Designing a minibinder against NADH-quinone oxidoreductase subunit C

The target is bacterial NADH-quinone oxidoreductase subunit C: MDRCMAGDLLKEAFPEAVLNIEEFRGETSITIDAGKIREVMTFLKENEKLGYDLLLDLAGVDFADRSPRFMIAYLLHSMRFNNRLRIKTTVAEGASVDTVSDIWLAANWMEREVYDLFGIQFNNHPHLKRILLTDDFVGHPLRKDFPVKGADFDQPLQVCLEEER

The starting binder has 82 residues: HDERRRELREIKRVFDRLLERLFLYARRFRNSLKNPKNVFRNLLNDAKEDFEMDDEEYRLFRDYFIDAFHYYERIFERLRRQ

Every structure and binding effect described here comes from a computer prediction, and none has been measured.

The first variant changes the binder at Glu7→Arg and Val39→Thr. Glu7 rests on target Leu105, and Val39 grazes target Ile131. Would it be preferred over the parent sequence, the best design so far? No, neither is predicted to bind better, so the parent stays. The pose shifts, and the new side chains only brush those same residues.

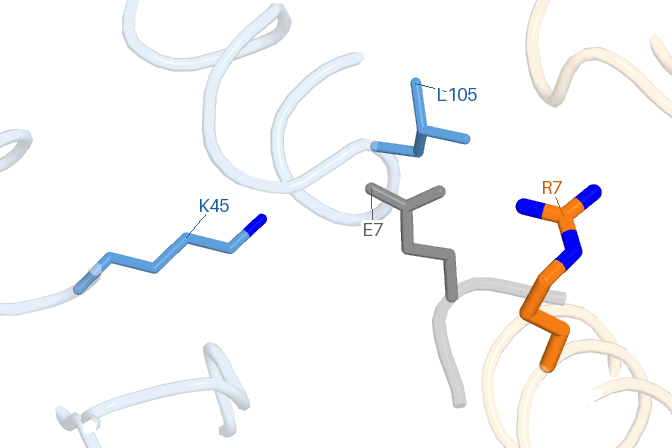
Glu7→Arg near target Lys45 and Leu105, with the old side chain gray, the new one orange and target residues blue. Here and below, any dashes link polar atoms that lie close in one sampled model; some don't hold up in repeat predictions, and the text doesn't count them.

Binder Val14 sits against target Trp109 and Met110, while Tyr25 has no steady partner. Is Val14→Ile with Tyr25→Lys stronger, weaker or unchanged? Weaker, in the prediction. Ile14 trades Trp109 for Ala106, and Lys25 finds no partner. Either mutation could be responsible.

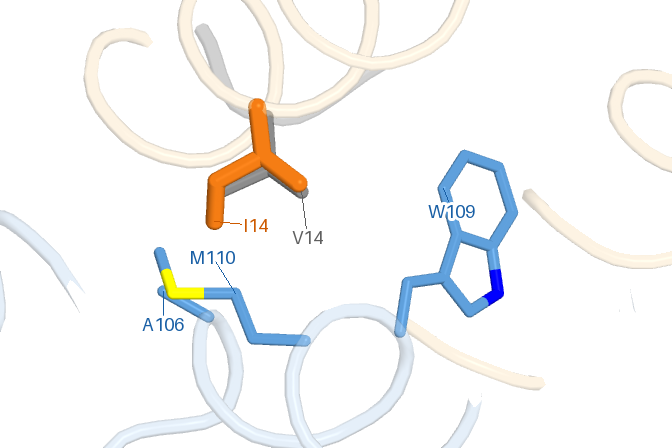
Val14→Ile beside target Ala106, Trp109 and Met110.

Next come Glu3→Arg, Arg4→Gln and Glu7→Arg. Glu3 has no lasting contact, Arg4 grazes target Leu105, and Glu7 lies against it. Is this a stronger binder? No, it is predicted to be weaker. Arg7 keeps Leu105, but Arg3 and Gln4 hold nothing, and binder Val14 loses target Met110. The cause is unclear.

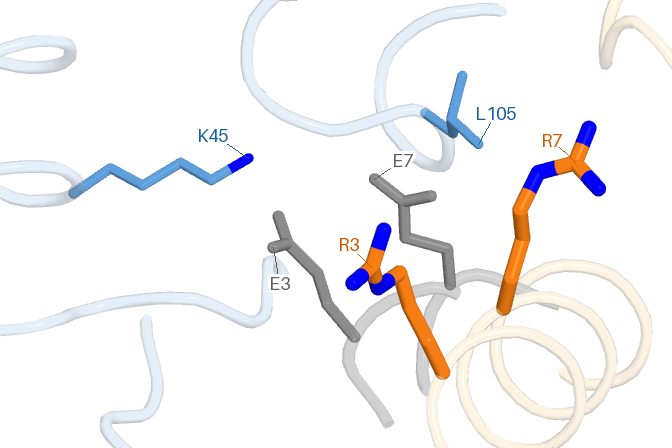
Glu7→Arg and Glu3→Arg, with target Lys45 and Leu105.

Binder Arg6 forms a salt bridge to target Asp53 and touches Leu54 and Met79. Glu10 skims the target around Leu54, and Val14 meets Trp109 and Met110. Do Arg6→Gln, Glu10→Lys and Val14→Ile together reduce binding? Yes, predicted binding falls. Lys10 reaches Leu54 and Ile14 adds Ala106, but Gln6 keeps only Met79. The lost charge pair is a plausible cause, though Ile14 has now featured in both this decline and an earlier one.

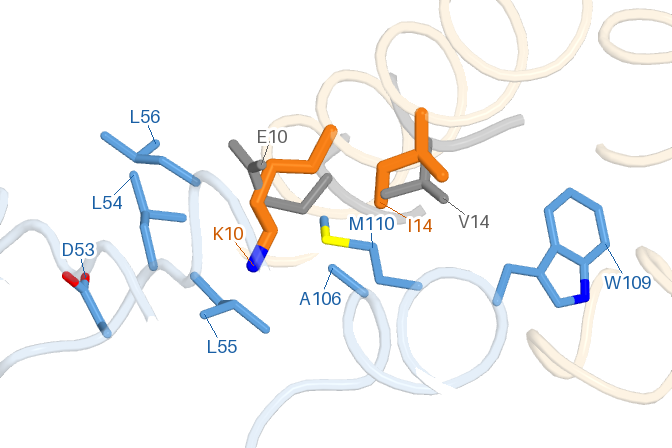
Glu10→Lys and Val14→Ile, with target Asp53, Leu54, Ala106, Trp109 and Met110.

Would Arg4→Leu, Leu18→Asn and Phe29→His be preferred? Arg4 grazes target Leu105, Leu18 nestles against Trp109, Glu113 and Ile131, and loop residue Phe29 covers Leu133 and Pro141. No, the parent is predicted to bind far better, and the variant cannot be placed reliably. Putting polar groups on these largely hydrophobic patches is probably costly.

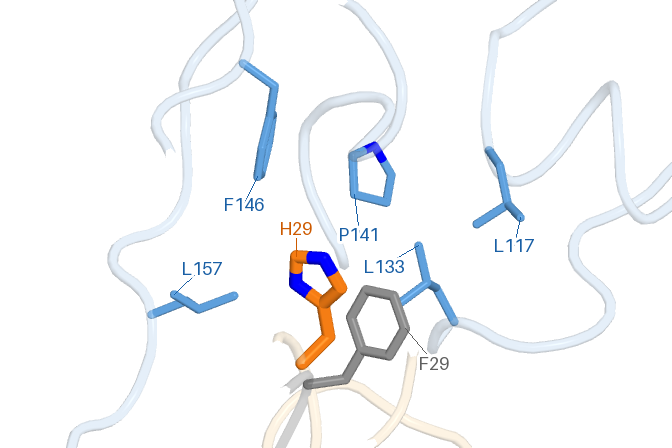
Phe29→His among target Leu117, Leu133, Pro141 and Phe146.

Where does Glu7→Gln fall on its own, given that Glu7 leans on target Leu105: stronger, weaker or unchanged? Essentially unchanged, by prediction. Gln7 makes the same contact, which suggests that it needs no negative charge.

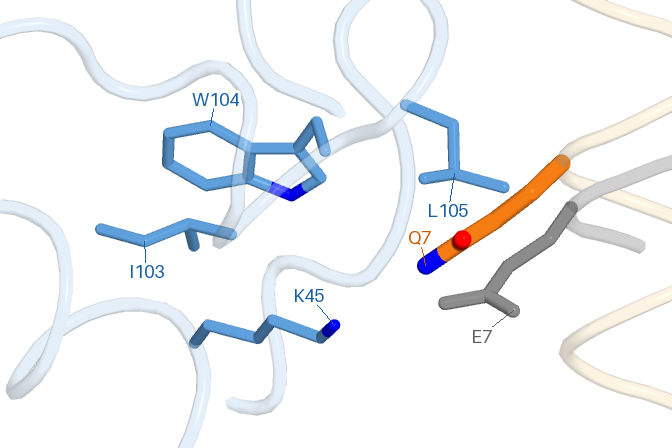
Glu7→Gln near target Lys45, Trp104 and Leu105.

Binder Arg28, late in the first helix, just reaches target Leu157. Is Arg28→Leu a stronger binder? No, it is expected to bind about as well. Leu28 only skims Asp152 and Phe153, probably burying too little surface to matter.

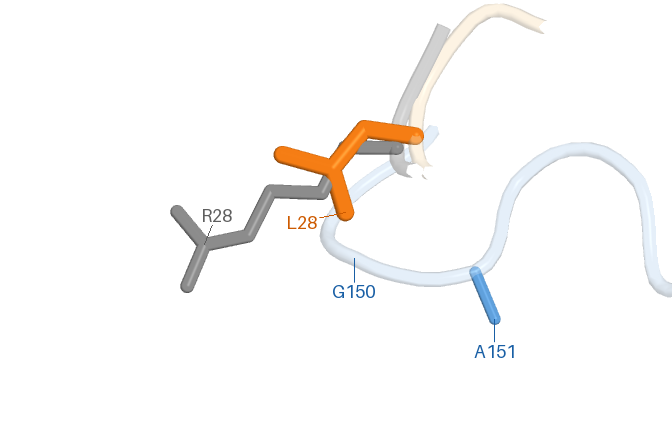
Arg28→Leu near target Gly150 and Ala151, with the old binder overlaid on the new pose.

Binder Phe29 covers target Leu133 and Pro141, and Phe51 in the second helix meets Leu105, Asn108 and Trp109. Does Phe29→Val with Phe51→Met reduce binding? Yes, the model predicts a drop. Val29 keeps its partners, but Met51 loses Asn108, and the pose shifts, parting binder Leu18 from Trp109. Broad aromatic rings may seat the binder better at one or both sites.

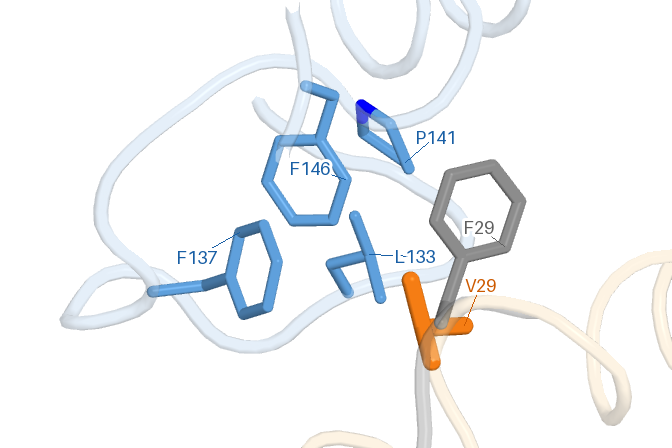
Phe29→Val with target Leu133, Phe137, Pro141 and Phe146, the old binder overlaid on the new pose.

Binder Asp46 lies just within reach of target Arg112 and His127. Would Asp46→Glu be preferred? No, the two are predicted to be about level. The longer side chain forms a salt bridge to Arg112 and touches His127, while binder Phe29 loses target Leu133. A new salt bridge does not guarantee a gain.

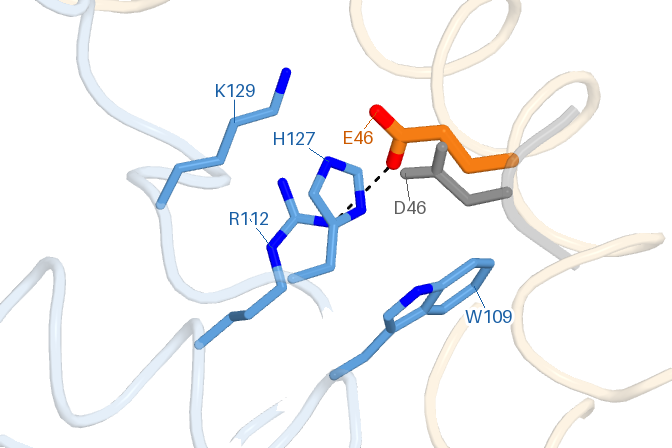
Asp46→Glu beside target Trp109, Arg112, His127 and Lys129.

Phe29→Tyr adds a hydroxyl to the ring lying on target Leu133 and Pro141. Stronger, weaker or unchanged? Stronger, in the prediction, and this becomes the parent sequence. Tyr29 leaves Leu133, keeps Pro141 and joins Phe137, Phe146 and Phe153. Elsewhere, binder Asp50 gains a salt bridge to target Arg112. The ring's new seat among aromatics is a likely reason, since no hydrogen bond from the hydroxyl is evident.

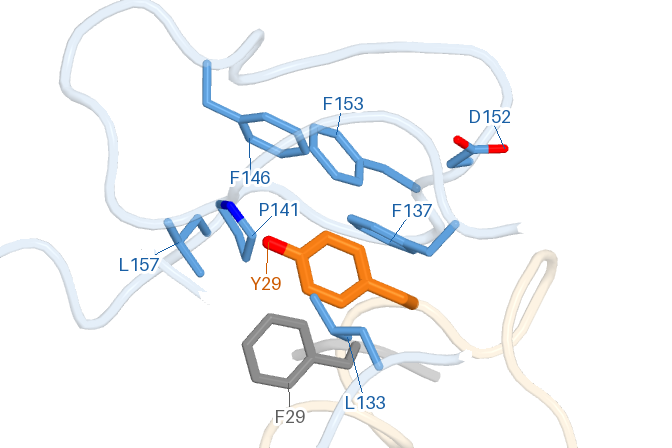
Phe29→Tyr among target Leu133, Phe137, Pro141, Phe146 and Phe153.

Is a variant with Glu10→Asn, Leu43→Pro and Glu52→Val a stronger binder? Glu10 skims the target around Leu54, Leu43 lies on Trp109 and Ile131, and Glu52 touches Leu105. No, it is predicted to be far weaker, with no dependable pose. Proline may disrupt the second helix, although the other mutations could contribute.

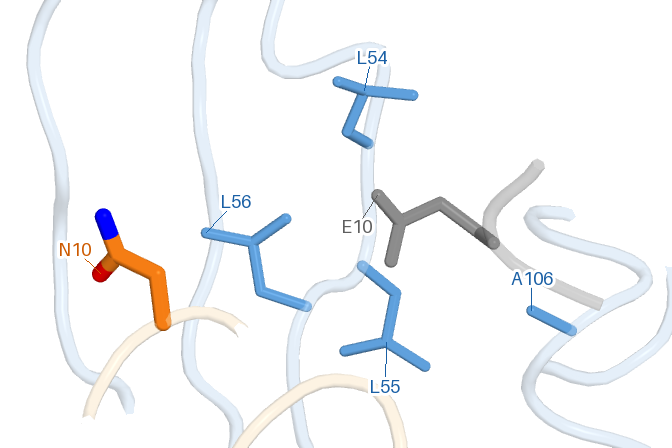
Glu10→Asn near target Leu54, Leu55, Leu56 and Ala106, with the variant overlaid on the earlier pose.

Binder Asn38, in the second helix, has no steady target contact. Does Asn38→Lys reduce binding? No, predicted binding holds. Lys38 also stays clear of the target, which probably explains the indifference.

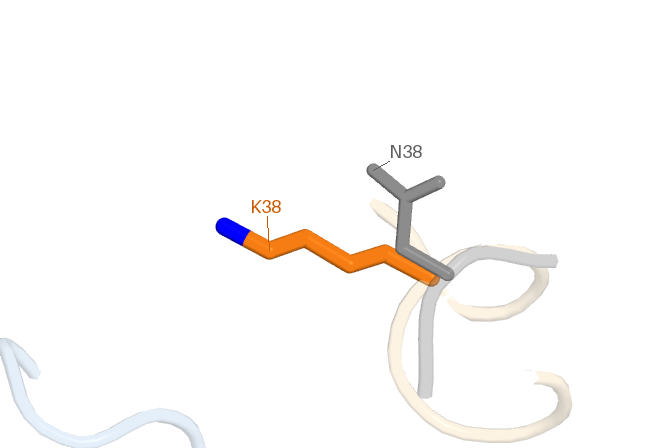
Asn38→Lys, with no target residue close enough to draw.

Binder Glu7 touches target Leu105, and Leu43 rests on Trp109 and Ile131. Would Glu7→Gln with Leu43→Met be preferred? Yes, it is predicted to bind better, and both mutations enter the parent sequence. Gln7 keeps Leu105, Met43 lies on Ile131, and binder Val39 gains target Leu132. Gln7 alone was neutral in an earlier parent, hinting that flexible methionine helps the helix settle, but Met43 is never tested alone.

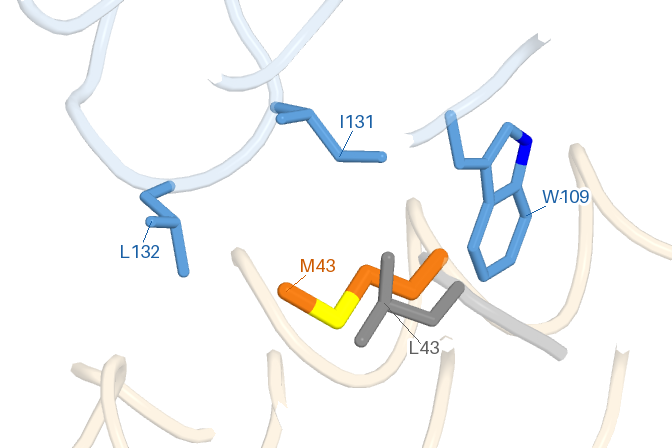
Leu43→Met beside target Trp109, Ile131 and Leu132.

Now consider Glu10→Val, Arg21→Lys and Arg59→Glu. In this parent, Glu10 lies on target Leu54, Arg21 pairs with Glu113 and touches Leu132, and Arg59 in the third helix has no steady partner. Stronger, weaker or unchanged? The prediction is stronger, and all three carry forward. Val10 settles against Leu56 and Ala106, Lys21 preserves the salt bridge and the Leu132 contact, and Glu59 stays clear. Valine plausibly suits that nonpolar patch better than an acid, though the credit cannot be divided.

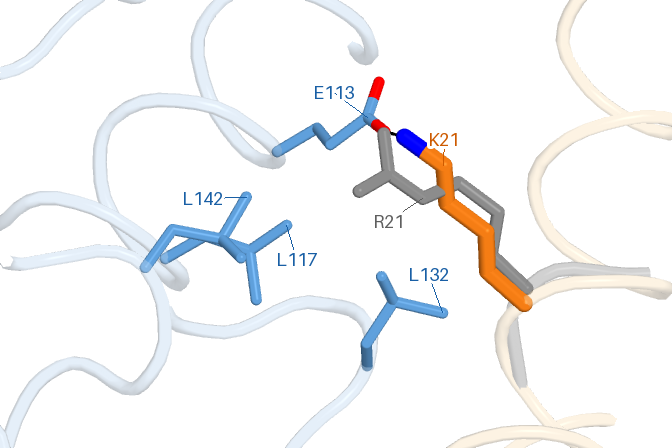
Arg21→Lys near target Glu113, Leu117, Leu132 and Leu142.

Neither binder Leu24, in the first helix, nor Asn35, in the following loop, holds a steady target contact. Is Leu24→Lys with Asn35→Gln a stronger binder? No, it is predicted to be far weaker. The new residues make no steady contact either, yet the pose shifts and binder Asp50 loses its packing against target Trp109. The contacts do not explain so large a drop.

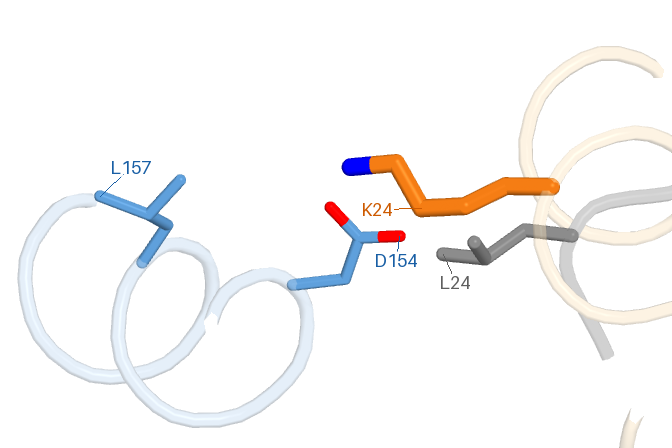
Leu24→Lys near target Asp154 and Leu157.

Binder Tyr29 lies on target Phe137, Pro141 and Phe146, Arg30 brushes Asp154, and Leu79 in the third helix has no steady partner. Do Tyr29→Phe, Arg30→Gly and Leu79→Pro reduce binding? Yes, sharply, in the prediction. Phe29 adds Leu133 and Phe153, while Gly30 and Pro79 hold nothing. The pose shifts, and binder Asp46 loses its salt bridge to target Arg112. Glycine and proline may unsettle the backbone, and the reversion undoes an earlier gain.

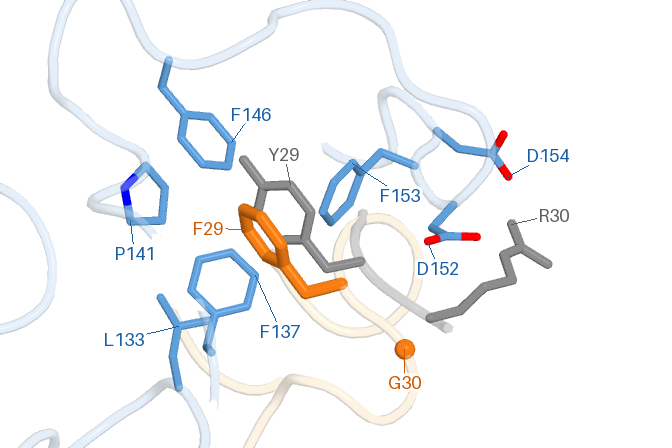
Tyr29→Phe and Arg30→Gly, with target Phe137, Pro141, Phe146, Phe153 and Asp154.

The best design carries Glu7→Gln, Glu10→Val, Arg21→Lys, Phe29→Tyr, Leu43→Met and Arg59→Glu. It is predicted to bind far better than the start, with a confidently modelled interface: HDERRRQLRVIKRVFDRLLEKLFLYARRYRNSLKNPKNVFRNMLNDAKEDFEMDDEEYELFRDYFIDAFHYYERIFERLRRQ

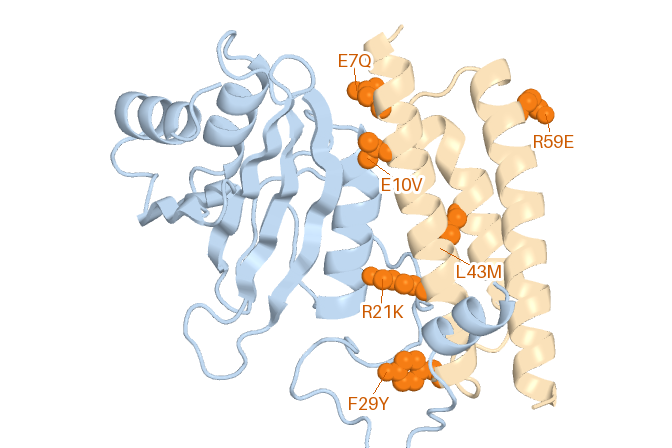
The final complex, with the target pale blue, the binder pale orange and the changed side chains as orange spheres.

The predictions favor hydrophobic cover for target Trp109 and its neighbors Leu105, Met110, Ile131 and Leu132, supplied by binder Val14, Phe15, Leu18, Met43, Ala47 and Phe51. They also favor a small nonpolar residue at binder position 10, facing Leu56 and Ala106. The clearest single preference is tyrosine at position 29, against target Phe137, Pro141 and Phe146.

Complementary charges surround this core. Binder Arg6 pairs with target Asp53, Arg17 with Asp57 and Glu113, and Lys21 with Glu113. Binder Asp46 and Asp50 meet target Arg112, with Asp46 also reaching Lys129. Binder positions 7, 28 and 38 appear more forgiving.

On the evidence of combined mutations, the predictions argue against helix prolines, polar replacements for Leu18, isoleucine at position 14, losing Arg6 and removing the rings at positions 29 and 51. Even residues without steady target contacts, such as binder Leu24 and Asn35, are not necessarily free to change.